A binder for this site on the co-chaperone DjlA N-terminal domain-containing protein must accommodate acidic, basic and greasy side chains lying close together on helices and short loops. Burying a polar group there costs water contacts that the binder has to replace.

Target: MFERLFPRRKPDPKPLPQPTPQLALGALLVRVALADRTYRAAEVGQIDRILAQTFGLKPIEAAKLRATCEALERHAPGTPEFAQILREEVPYEDRKALGDAMWSVALADGARDDDEEIQLLAIETALGLSDADMTAAREKALNAL

Starting antibody Fv: VH: QVQLQQSGAELVKPGASVKLSCKASGYTFTSYPMYWVKQRPGQGLEWIGEINPDSGSTNFNEKFKSKATLTVDKSSSTAYMQLSSLTSEDSAVYYCTREPAFDYWGQGTLVTVSA VL: DIQMTQSPASLSVSVGETVTITCRASENIHRYLAWYQQKQGKSPQLLVYATSYLFDGVPSRFSGSGSGTQYSLKINSLQSEDFGSYYCQHSYGGTVTFGGGTKLEIK

Predicted complex (target, then binder):
């Protein structure tokens, strides 16, 4: 009652809906881009391209999906839970392609960062990729610099 | 919930072959690579190889390339490892384990090679 | 193949002490390193993956660190349930190699 009279109090966060594979992927891509807490235009552009290509979206639709994933990433469980959704819902070969995509986000501005690299390793491990495929993804991405 | 149930202990003669099984439940078998690991009594762990259950692709420790054959049966969610030309050096516990990060392991199958 | 040298081979310590176990790789493994605990007669259990990421349910007294060729597992405030064998494992390059193990015994 009296809380309605003092609207400056922030409400408790609402429970988040169970993320779809689209939202889980987008949230992980955003998380890679934010690994050093700096969100770069090149990374944003690369996320939008990946979402558009993966889900058949127009550029505006991809940007709207990315904005939803940003909100989900801020309020949602950690990397293991997003990775679990993808492991359960996405076939192995498609998860392997997602690993390559996550590297392309991390390297979108041509710079390698230790914080992004270790987070990528943790995410790809949690996605259940084989050690051979994780190593190949890393080497492929770094060779394309 | 995730379970890897391995076949029972084997007592075999030198020169023979043995086929070990690992039945997966509680997850989508084809979504996760399966690995096999050897442990001799009182000793450490040694990687044998891996198989992608969806494609059937394998990757081996060079030491075991001529010793082990890895296969899967998708319809029964079961991985198999055949060990050939057995010697006393093959007497060990053999584990199956899966990605990610080897989070779940089978209970192990003891193989004893005895004349 | 990349060789892993794990030390010490055994360690005798008391409950409440802090323990550090180390692994050295013969080549850079780019933090592709995990740690496992094995109780006698049991299967190995994952503790740490990607050098420093604790597996779900693992107590926070465990921590991993390292880069390049040098890696460590630290156990703060050792508990009675922590005794057993510990193994590091690298996976860079698509091969998997375990360290020789460290047997952690009560003093």
């Amino acid at each position: 009652m009296f809380e309605r009279l003092f609207p400056r109090r922030k409400p408790d966060p609402k429970p988040l809906p169970q993320p779809t594979p689209q939202l889980a992927l987008g949230a992980l891509l955003v998380r890679v881009a934010l690994a050093d807490r700096t969100y770069r235009a090149a990374e944003v552009g690369q996320i939008d391209r990946i979402l558009a290509q993966t889900f058949g979206l127009k550029p505006i639709e991809a940007a709207k999906l990315r904005a939803t994933c940003e909100a989900l990433e801020r309020h949602a469980p950690g990397t293991p839970e997003f990775a679990q959704i993808l492991r359960e819902e996405v076939p192995y070969e498609d998860r392997k392609a997602l690993g390559d995509a996550m590297w392309s986000v991390a390297l979108a501005d041509g710079a390698r960062d230790d914080d992004e690299e270790i987070q990528l390793l943790a995410i790809e491990t949690a996605l259940g990729l084989s050690d051979a495929d994780m190593t190949a993804a890393r080497e492929k991405a770094l060779n394309a610099l | 919930q995730v379970q890897l149930q391995q076949s029972g202990a084997e007592l075999v003669k030198p020169g023979a072959s043995v086929k070990l099984s690992c039945k997966a439940s509680g997850y989508t078998f084809t979504s996760y690579p399966m690995y096999w690991v050897k442990q001799r009594p009182g000793q450490g762990l040694e990687w044998i190889g891996e198989i992608n259950p969806d494609s059937g692709s394998t990757n081996f420790n060079e030491k075991f390339k001529s010793k082990a054959t890895l296969t899967v049966d998708k319809s029964s969610s079961t991985a198999y490892m055949q060990l050939s030309s057995l010697t006393s050096e093959d007497s060990a516990v053999y584990y199956c384990t899966r990605e990610p990060a080897f989070d779940y392991w089978g209970q192990g199958t003891l193989v004893t090679v005895s004349a | 193949d990349i060789q892993m040298t794990q030390s010490p081979a055994s360690l005798s310590v008391s409950v409440g002490e802090t323990v550090t176990i180390t692994c050295r790789a013969s080549e850079n493994i780019h933090r592709y390193l995990a740690w496992y605990q094995q109780k006698q007669g049991k299967s190995p259990q994952l503790l740490v993956y990607a050098t420093s990421y604790l597996f779900d349910g693992v107590p926070s007294r465990f921590s991993g660190s390292g880069s390049g060729t040098q890696y460590s597992l630290k156990i703060n405030s050792l508990q009675s349930e922590d005794f057993g064998s510990y193994y590091c494992q690298h996976s860079y390059g698509g091969t998997v190699t375990f360290g020789g193990g460290t047997k952690l015994e009560i003093k």

Every structure and outcome here is computed, with no assay behind it. Numbering runs sequentially along each chain, and residues without a heavy-chain or light-chain label belong to the target. Each candidate is compared with the reference, the best design so far.

Q: If we introduce light-chain S91A/G93S, should we expect the binder to improve?

A: No, expect a large decline. In CDR-L3, light-chain Ser91 hydrogen-bonds to Asp131, and the light-chain Gly93 backbone to Thr135. Alanine lacks the hydroxyl, and serine may restrict a backbone that glycine leaves flexible. The candidate has no reliable pose, and either edit could be responsible.

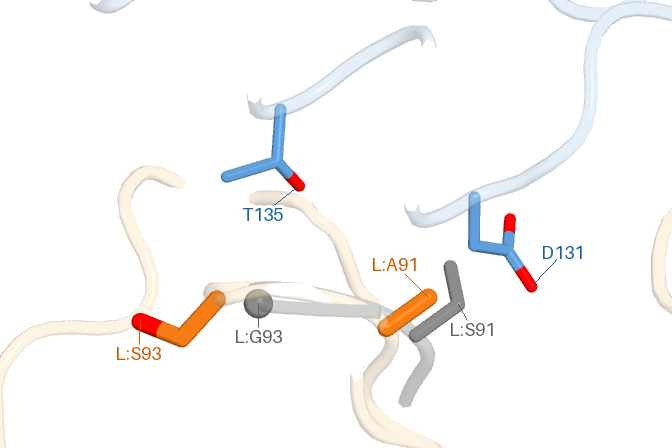
Light-chain S91A/G93S with Asp131 and Thr135, showing old side chains in gray, new ones in orange and target residues in blue. Dashes in these pictures mark polar contacts in a single prediction; some don't hold up in repeat predictions, and the text doesn't count them.

Q: Would heavy-chain E50N be a step backward for this binder?

A: Yes, predicted binding worsens sharply. Heavy-chain Glu50, in CDR-H2, only grazes Ser130, yet with neutral asparagine no dependable binding arrangement emerges. So faint a contact does not explain the drop.

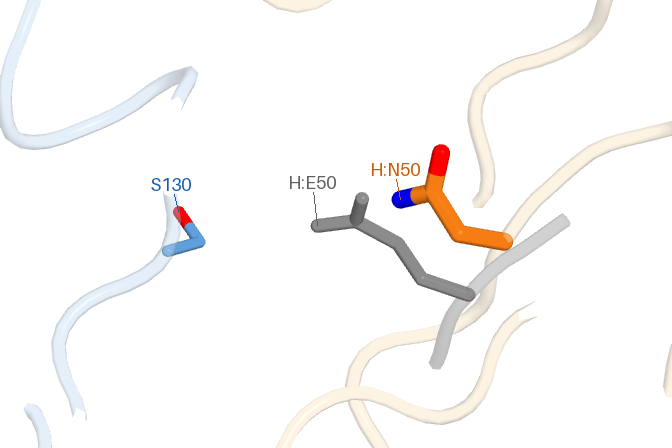
Heavy-chain E50N with Ser130.

Q: Is heavy-chain E99D a predicted gain, a loss, or neutral for binding?

A: A loss. In CDR-H3, heavy-chain Glu99 lies against Gly128, Leu129 and Ser130, near the like charge of Asp131. The shorter aspartate keeps only Gly128 and forms a salt bridge with Arg87. Heavy-chain Pro100 trades Arg87 and Ala126 for Gly128 and Leu129, while heavy-chain Glu50 nears Asp131. In this setting, the rearrangement apparently costs more than the bridge supplies.

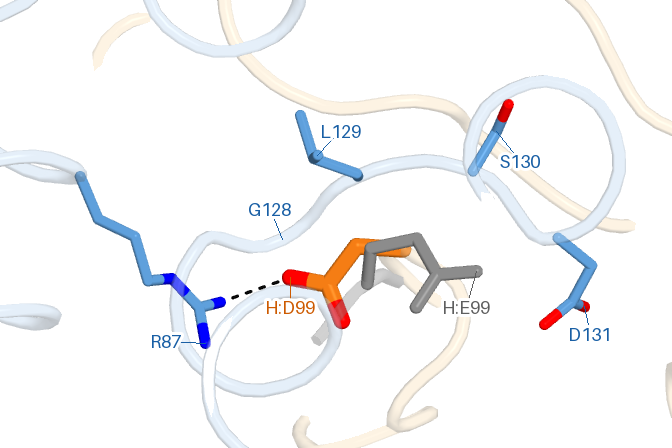
Heavy-chain E99D with Arg87, Gly128, Leu129, Ser130 and Asp131.

Q: Should we expect heavy-chain P33E/light-chain G93S to improve binding?

A: No, expect a steep decline, with no trustworthy pose. Heavy-chain Pro33 in CDR-H1 rests against Tyr92, whose ring may be a poor partner for a carboxylate. G93S has now appeared in two large losses, but never alone, so the blame stays undivided.

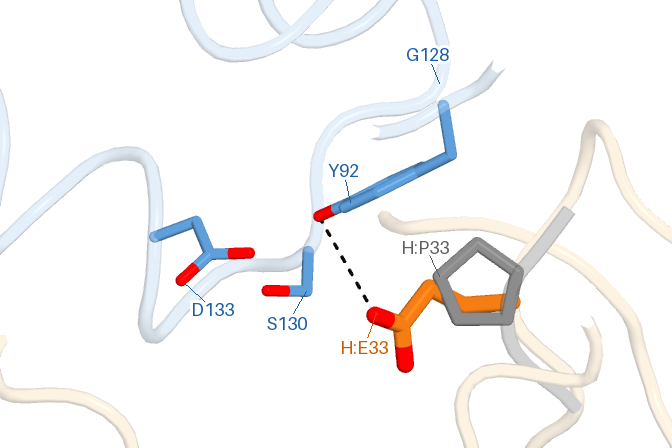
Heavy-chain P33E with Tyr92, Gly128, Ser130 and Asp133.

Q: Would heavy-chain S31R set the binder back?

A: No, it is a predicted step forward. Heavy-chain Ser31 in CDR-H1 offers just a backbone hydrogen bond to Arg95. Arginine keeps it, bonds to the backbones of Arg87, Glu88 and Val90, and lies along Val90 and Pro91. Its reach and multiple donors probably suit the carbonyls exposed where this helix ends. S31R enters the reference.

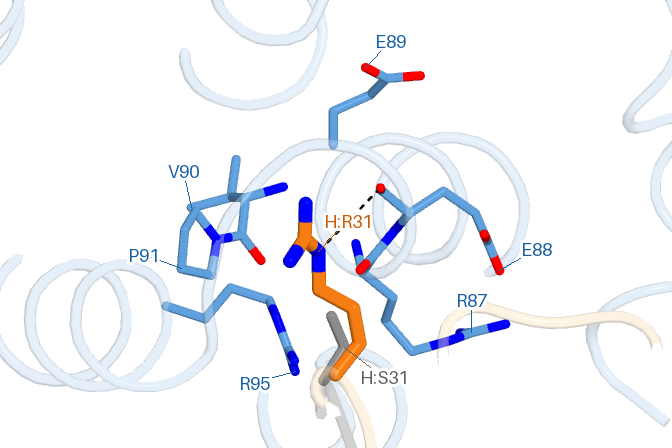
Heavy-chain S31R with Arg87, Glu88, Glu89, Val90, Pro91 and Arg95.

Q: Which label fits the prediction for heavy-chain P100T/light-chain S52K: gain, loss or neutral?

A: Loss. Heavy-chain Pro100 sits against Arg87 and Ala126, whereas threonine merely brushes Thr125 and the Gly128–Ser130 loop. Heavy-chain Glu99 also loses Leu129 and Ser130. In CDR-L2, lysine reaches Ile118 where serine had no lasting contact. Looser CDR-H3 packing is a plausible cause, though the pair cannot establish it.

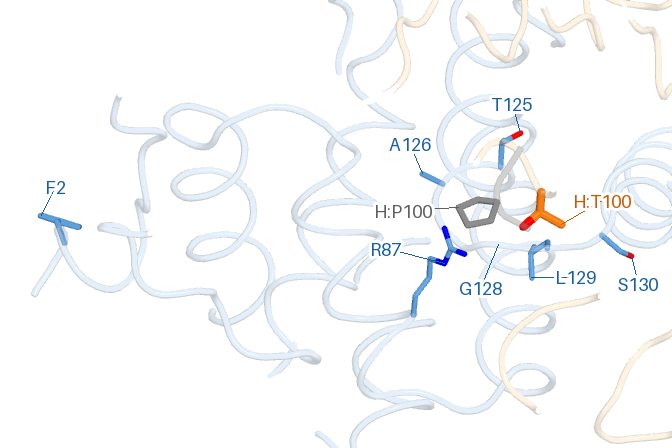
Heavy-chain P100T with Phe2, Arg87, Thr125, Ala126, Gly128, Leu129 and Ser130.

Q: If we introduce heavy-chain D103Y/light-chain D56K, should we expect improvement?

A: No, expect a large decline and no credible pose. Neither aspartate, in CDR-H3 and CDR-L2 respectively, touches the target consistently, so contacts offer no explanation. Removing two negative charges and adding a positive one might disturb the loops or the overall electrostatics.

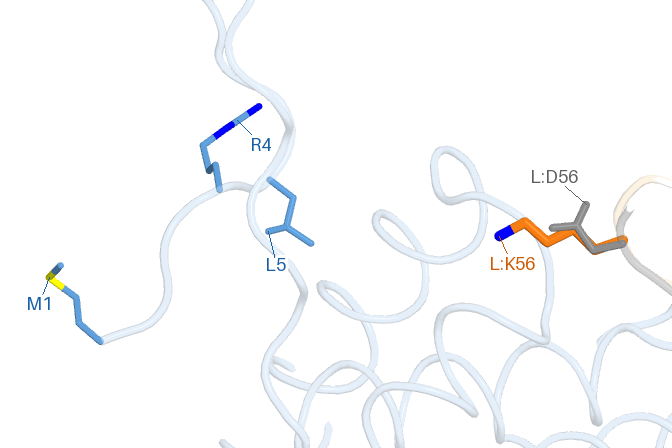
Light-chain D56K with Met1, Arg4 and Leu5.

Q: Would heavy-chain P33Y/E99D be a step backward?

A: No, the prediction is a step forward. Heavy-chain Tyr33 keeps proline's contact with Tyr92 and extends to Ser130. Heavy-chain Asp99 again gives up loop packing for the Arg87 salt bridge. Heavy-chain Arg31 adds a bond to Arg87 but releases Val90 and Pro91.

E99D alone loses on the starting design, so tyrosine may cover the surface that glutamate vacates, although S31R is also present now. Both edits are carried forward.

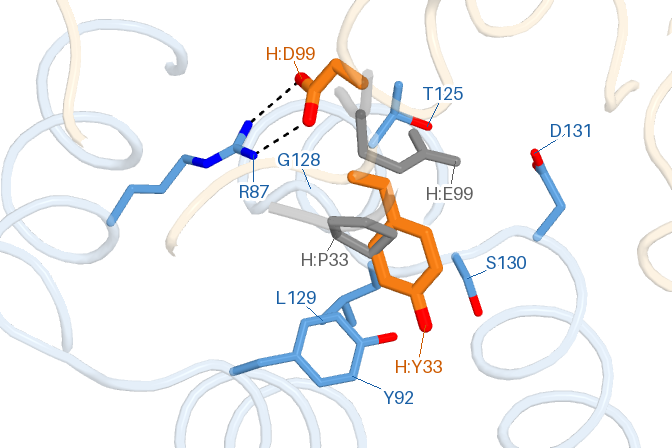
Heavy-chain P33Y/E99D with Arg87, Tyr92, Thr125, Gly128, Leu129, Ser130 and Asp131.

Q: Is light-chain S52K on its own a predicted gain, a loss, or neutral?

A: Neutral. Lysine again meets Ile118, which serine does not, while heavy-chain Arg31 regains Val90 and heavy-chain Tyr32 bonds to Glu88. These additions apparently bring little net benefit, and the reference stands. The result points toward P100T in the earlier paired loss, though the background differs.

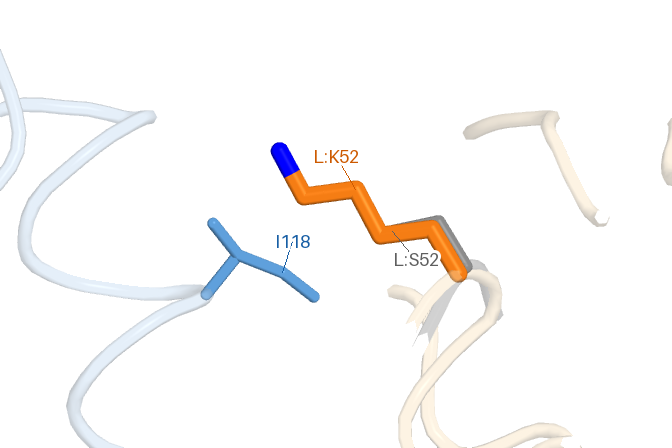
Light-chain S52K with Ile118.

Q: Should we expect heavy-chain P100T/light-chain R31H to improve the binder?

A: Yes, improvement is expected. Heavy-chain Pro100 touches Gly128 in this reference, and threonine instead hydrogen-bonds to the Leu129 backbone. In CDR-L1, light-chain Arg31 bonds to the Asp114 backbone and rests on Ile118; histidine bonds to Asp114 itself and fits against both residues.

Threonine may find its partner only now that heavy-chain positions 33 and 99 have changed, or the compact histidine may supply the gain. Neither is tested alone, and both join the reference.

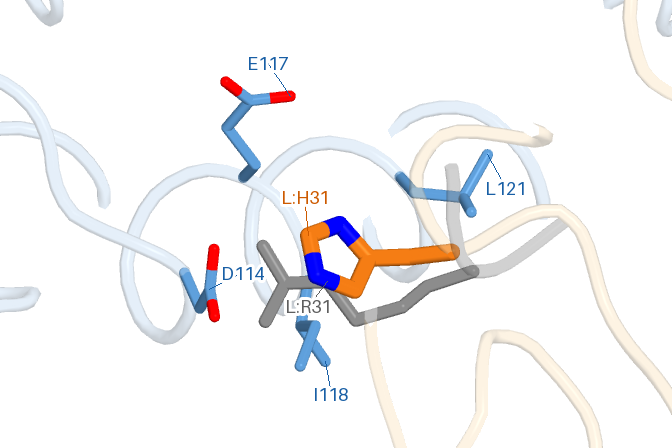
Light-chain R31H with Asp114, Glu117, Ile118 and Leu121.

Q: Would light-chain Y53Q be a step backward?

A: Yes, modelled binding worsens. Light-chain Tyr53 in CDR-L2 covers Ile118, Gln119 and Ala122. Glutamine misses Gln119, and nearby light-chain Ala50 loses Ala122. A broad ring seems to cover this largely nonpolar helix face better than a flexible amide.

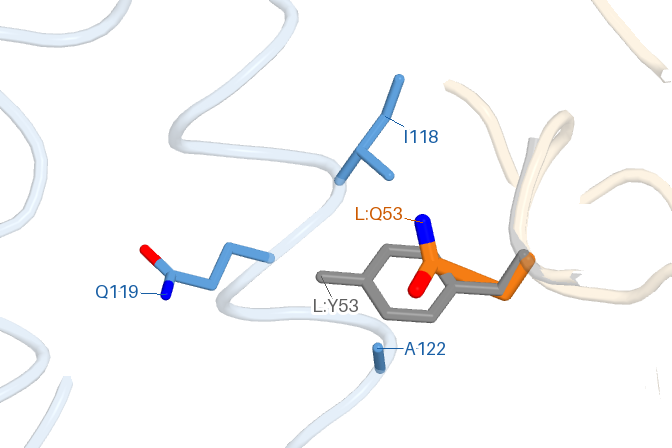
Light-chain Y53Q with Ile118, Gln119 and Ala122.

Q: Gain, loss or neutral: what is predicted for light-chain S91N?

A: Loss. Asparagine both touches and hydrogen-bonds to Asp131, just as serine does, so the direct contacts do not explain it. Heavy-chain Glu50 ends up near Asp131, suggesting that the larger side chain shifts the fit and brings like charges together.

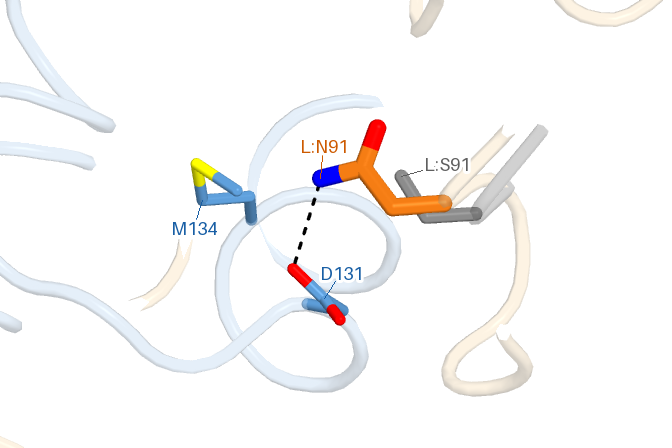
Light-chain S91N with Asp131 and Met134.

Q: If we introduce heavy-chain Y32F, should we expect improvement?

A: No, expect a decline. In CDR-H1, phenylalanine stays against Arg87 but cannot make tyrosine's hydrogen bond to Gln84. Heavy-chain Arg31 also loses its bond to the Arg87 backbone. The hydroxyl is the only chemical difference, so it probably helps anchor this loop.

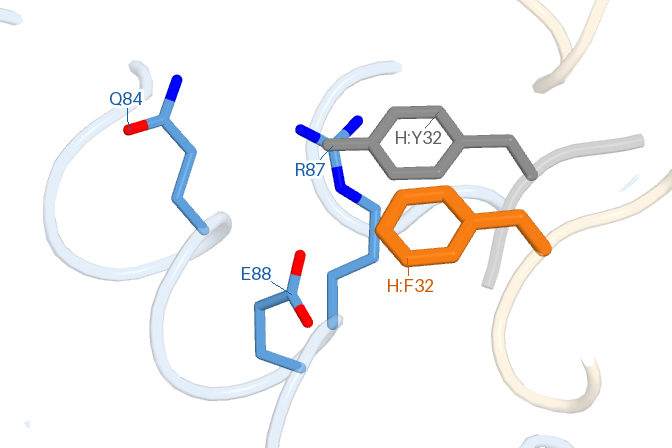
Heavy-chain Y32F with Gln84, Arg87 and Glu88.

Q: Would heavy-chain Y35L/D99L set the binder back?

A: Yes, predicted binding worsens. Heavy-chain Tyr35 in CDR-H1 only skims Asp131, and leucine there makes no steady contact. Heavy-chain Leu99 touches Ser130 but cannot form the Arg87 salt bridge. Heavy-chain Arg31 moves from Arg87 toward Val90, Pro91 and Arg95, and heavy-chain Tyr32 loses Gln84. The polar network around Arg87 seems to loosen, but either edit could contribute.

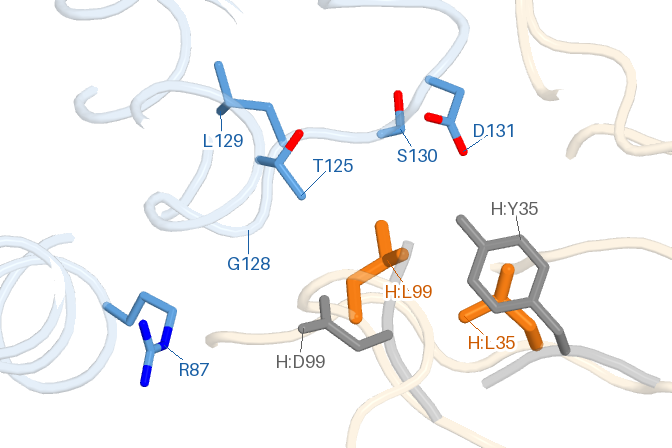
Heavy-chain Y35L/D99L with Arg87, Thr125, Gly128, Leu129, Ser130 and Asp131.

The best design overall carries heavy-chain S31R/P33Y/E99D/P100T and light-chain R31H. It is predicted to bind far better than the start, with a confidently modelled interface.

Final design: VH: QVQLQQSGAELVKPGASVKLSCKASGYTFTRYYMYWVKQRPGQGLEWIGEINPDSGSTNFNEKFKSKATLTVDKSSSTAYMQLSSLTSEDSAVYYCTRDTAFDYWGQGTLVTVSA VL: DIQMTQSPASLSVSVGETVTITCRASENIHHYLAWYQQKQGKSPQLLVYATSYLFDGVPSRFSGSGSGTQYSLKINSLQSEDFGSYYCQHSYGGTVTFGGGTKLEIK

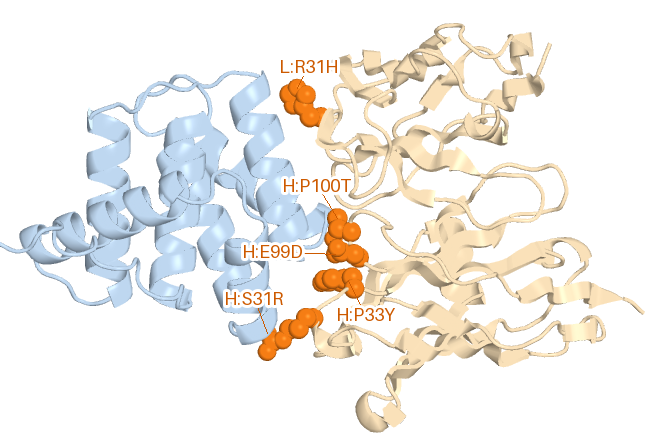
The whole final complex, with the target pale blue, the binder pale orange and side chains that differ from the start as orange spheres.

On the heavy chain, the predictions favor polar anchors around Arg87: a long hydrogen-bond donor at 31, a tyrosine with its hydroxyl at 32 and an acid at 99. Aspartate there is favored in company with tyrosine at 33, which spans Tyr92 and Ser130. Threonine at 100, bonding to the Leu129 backbone, is likewise supported only in combination.

On the light chain, they favor an aromatic ring at 53 over Ile118 and Ala122, a small hydroxyl at 91 for Asp131 and, less certainly, histidine at 31 for Asp114. Light-chain His30, Tyr32, Tyr49 and Tyr92 also carry the modelled interface, though no edit tests them.

The predictions argue against replacing heavy-chain Glu50 with asparagine, or trading the anchoring rings and hydroxyls for other groups. They also urge caution with light-chain G93S, an acid at heavy-chain 33, leucines at heavy-chain 35 and 99, and removal of heavy-chain Asp103 and light-chain Asp56, all of which lose in pairs.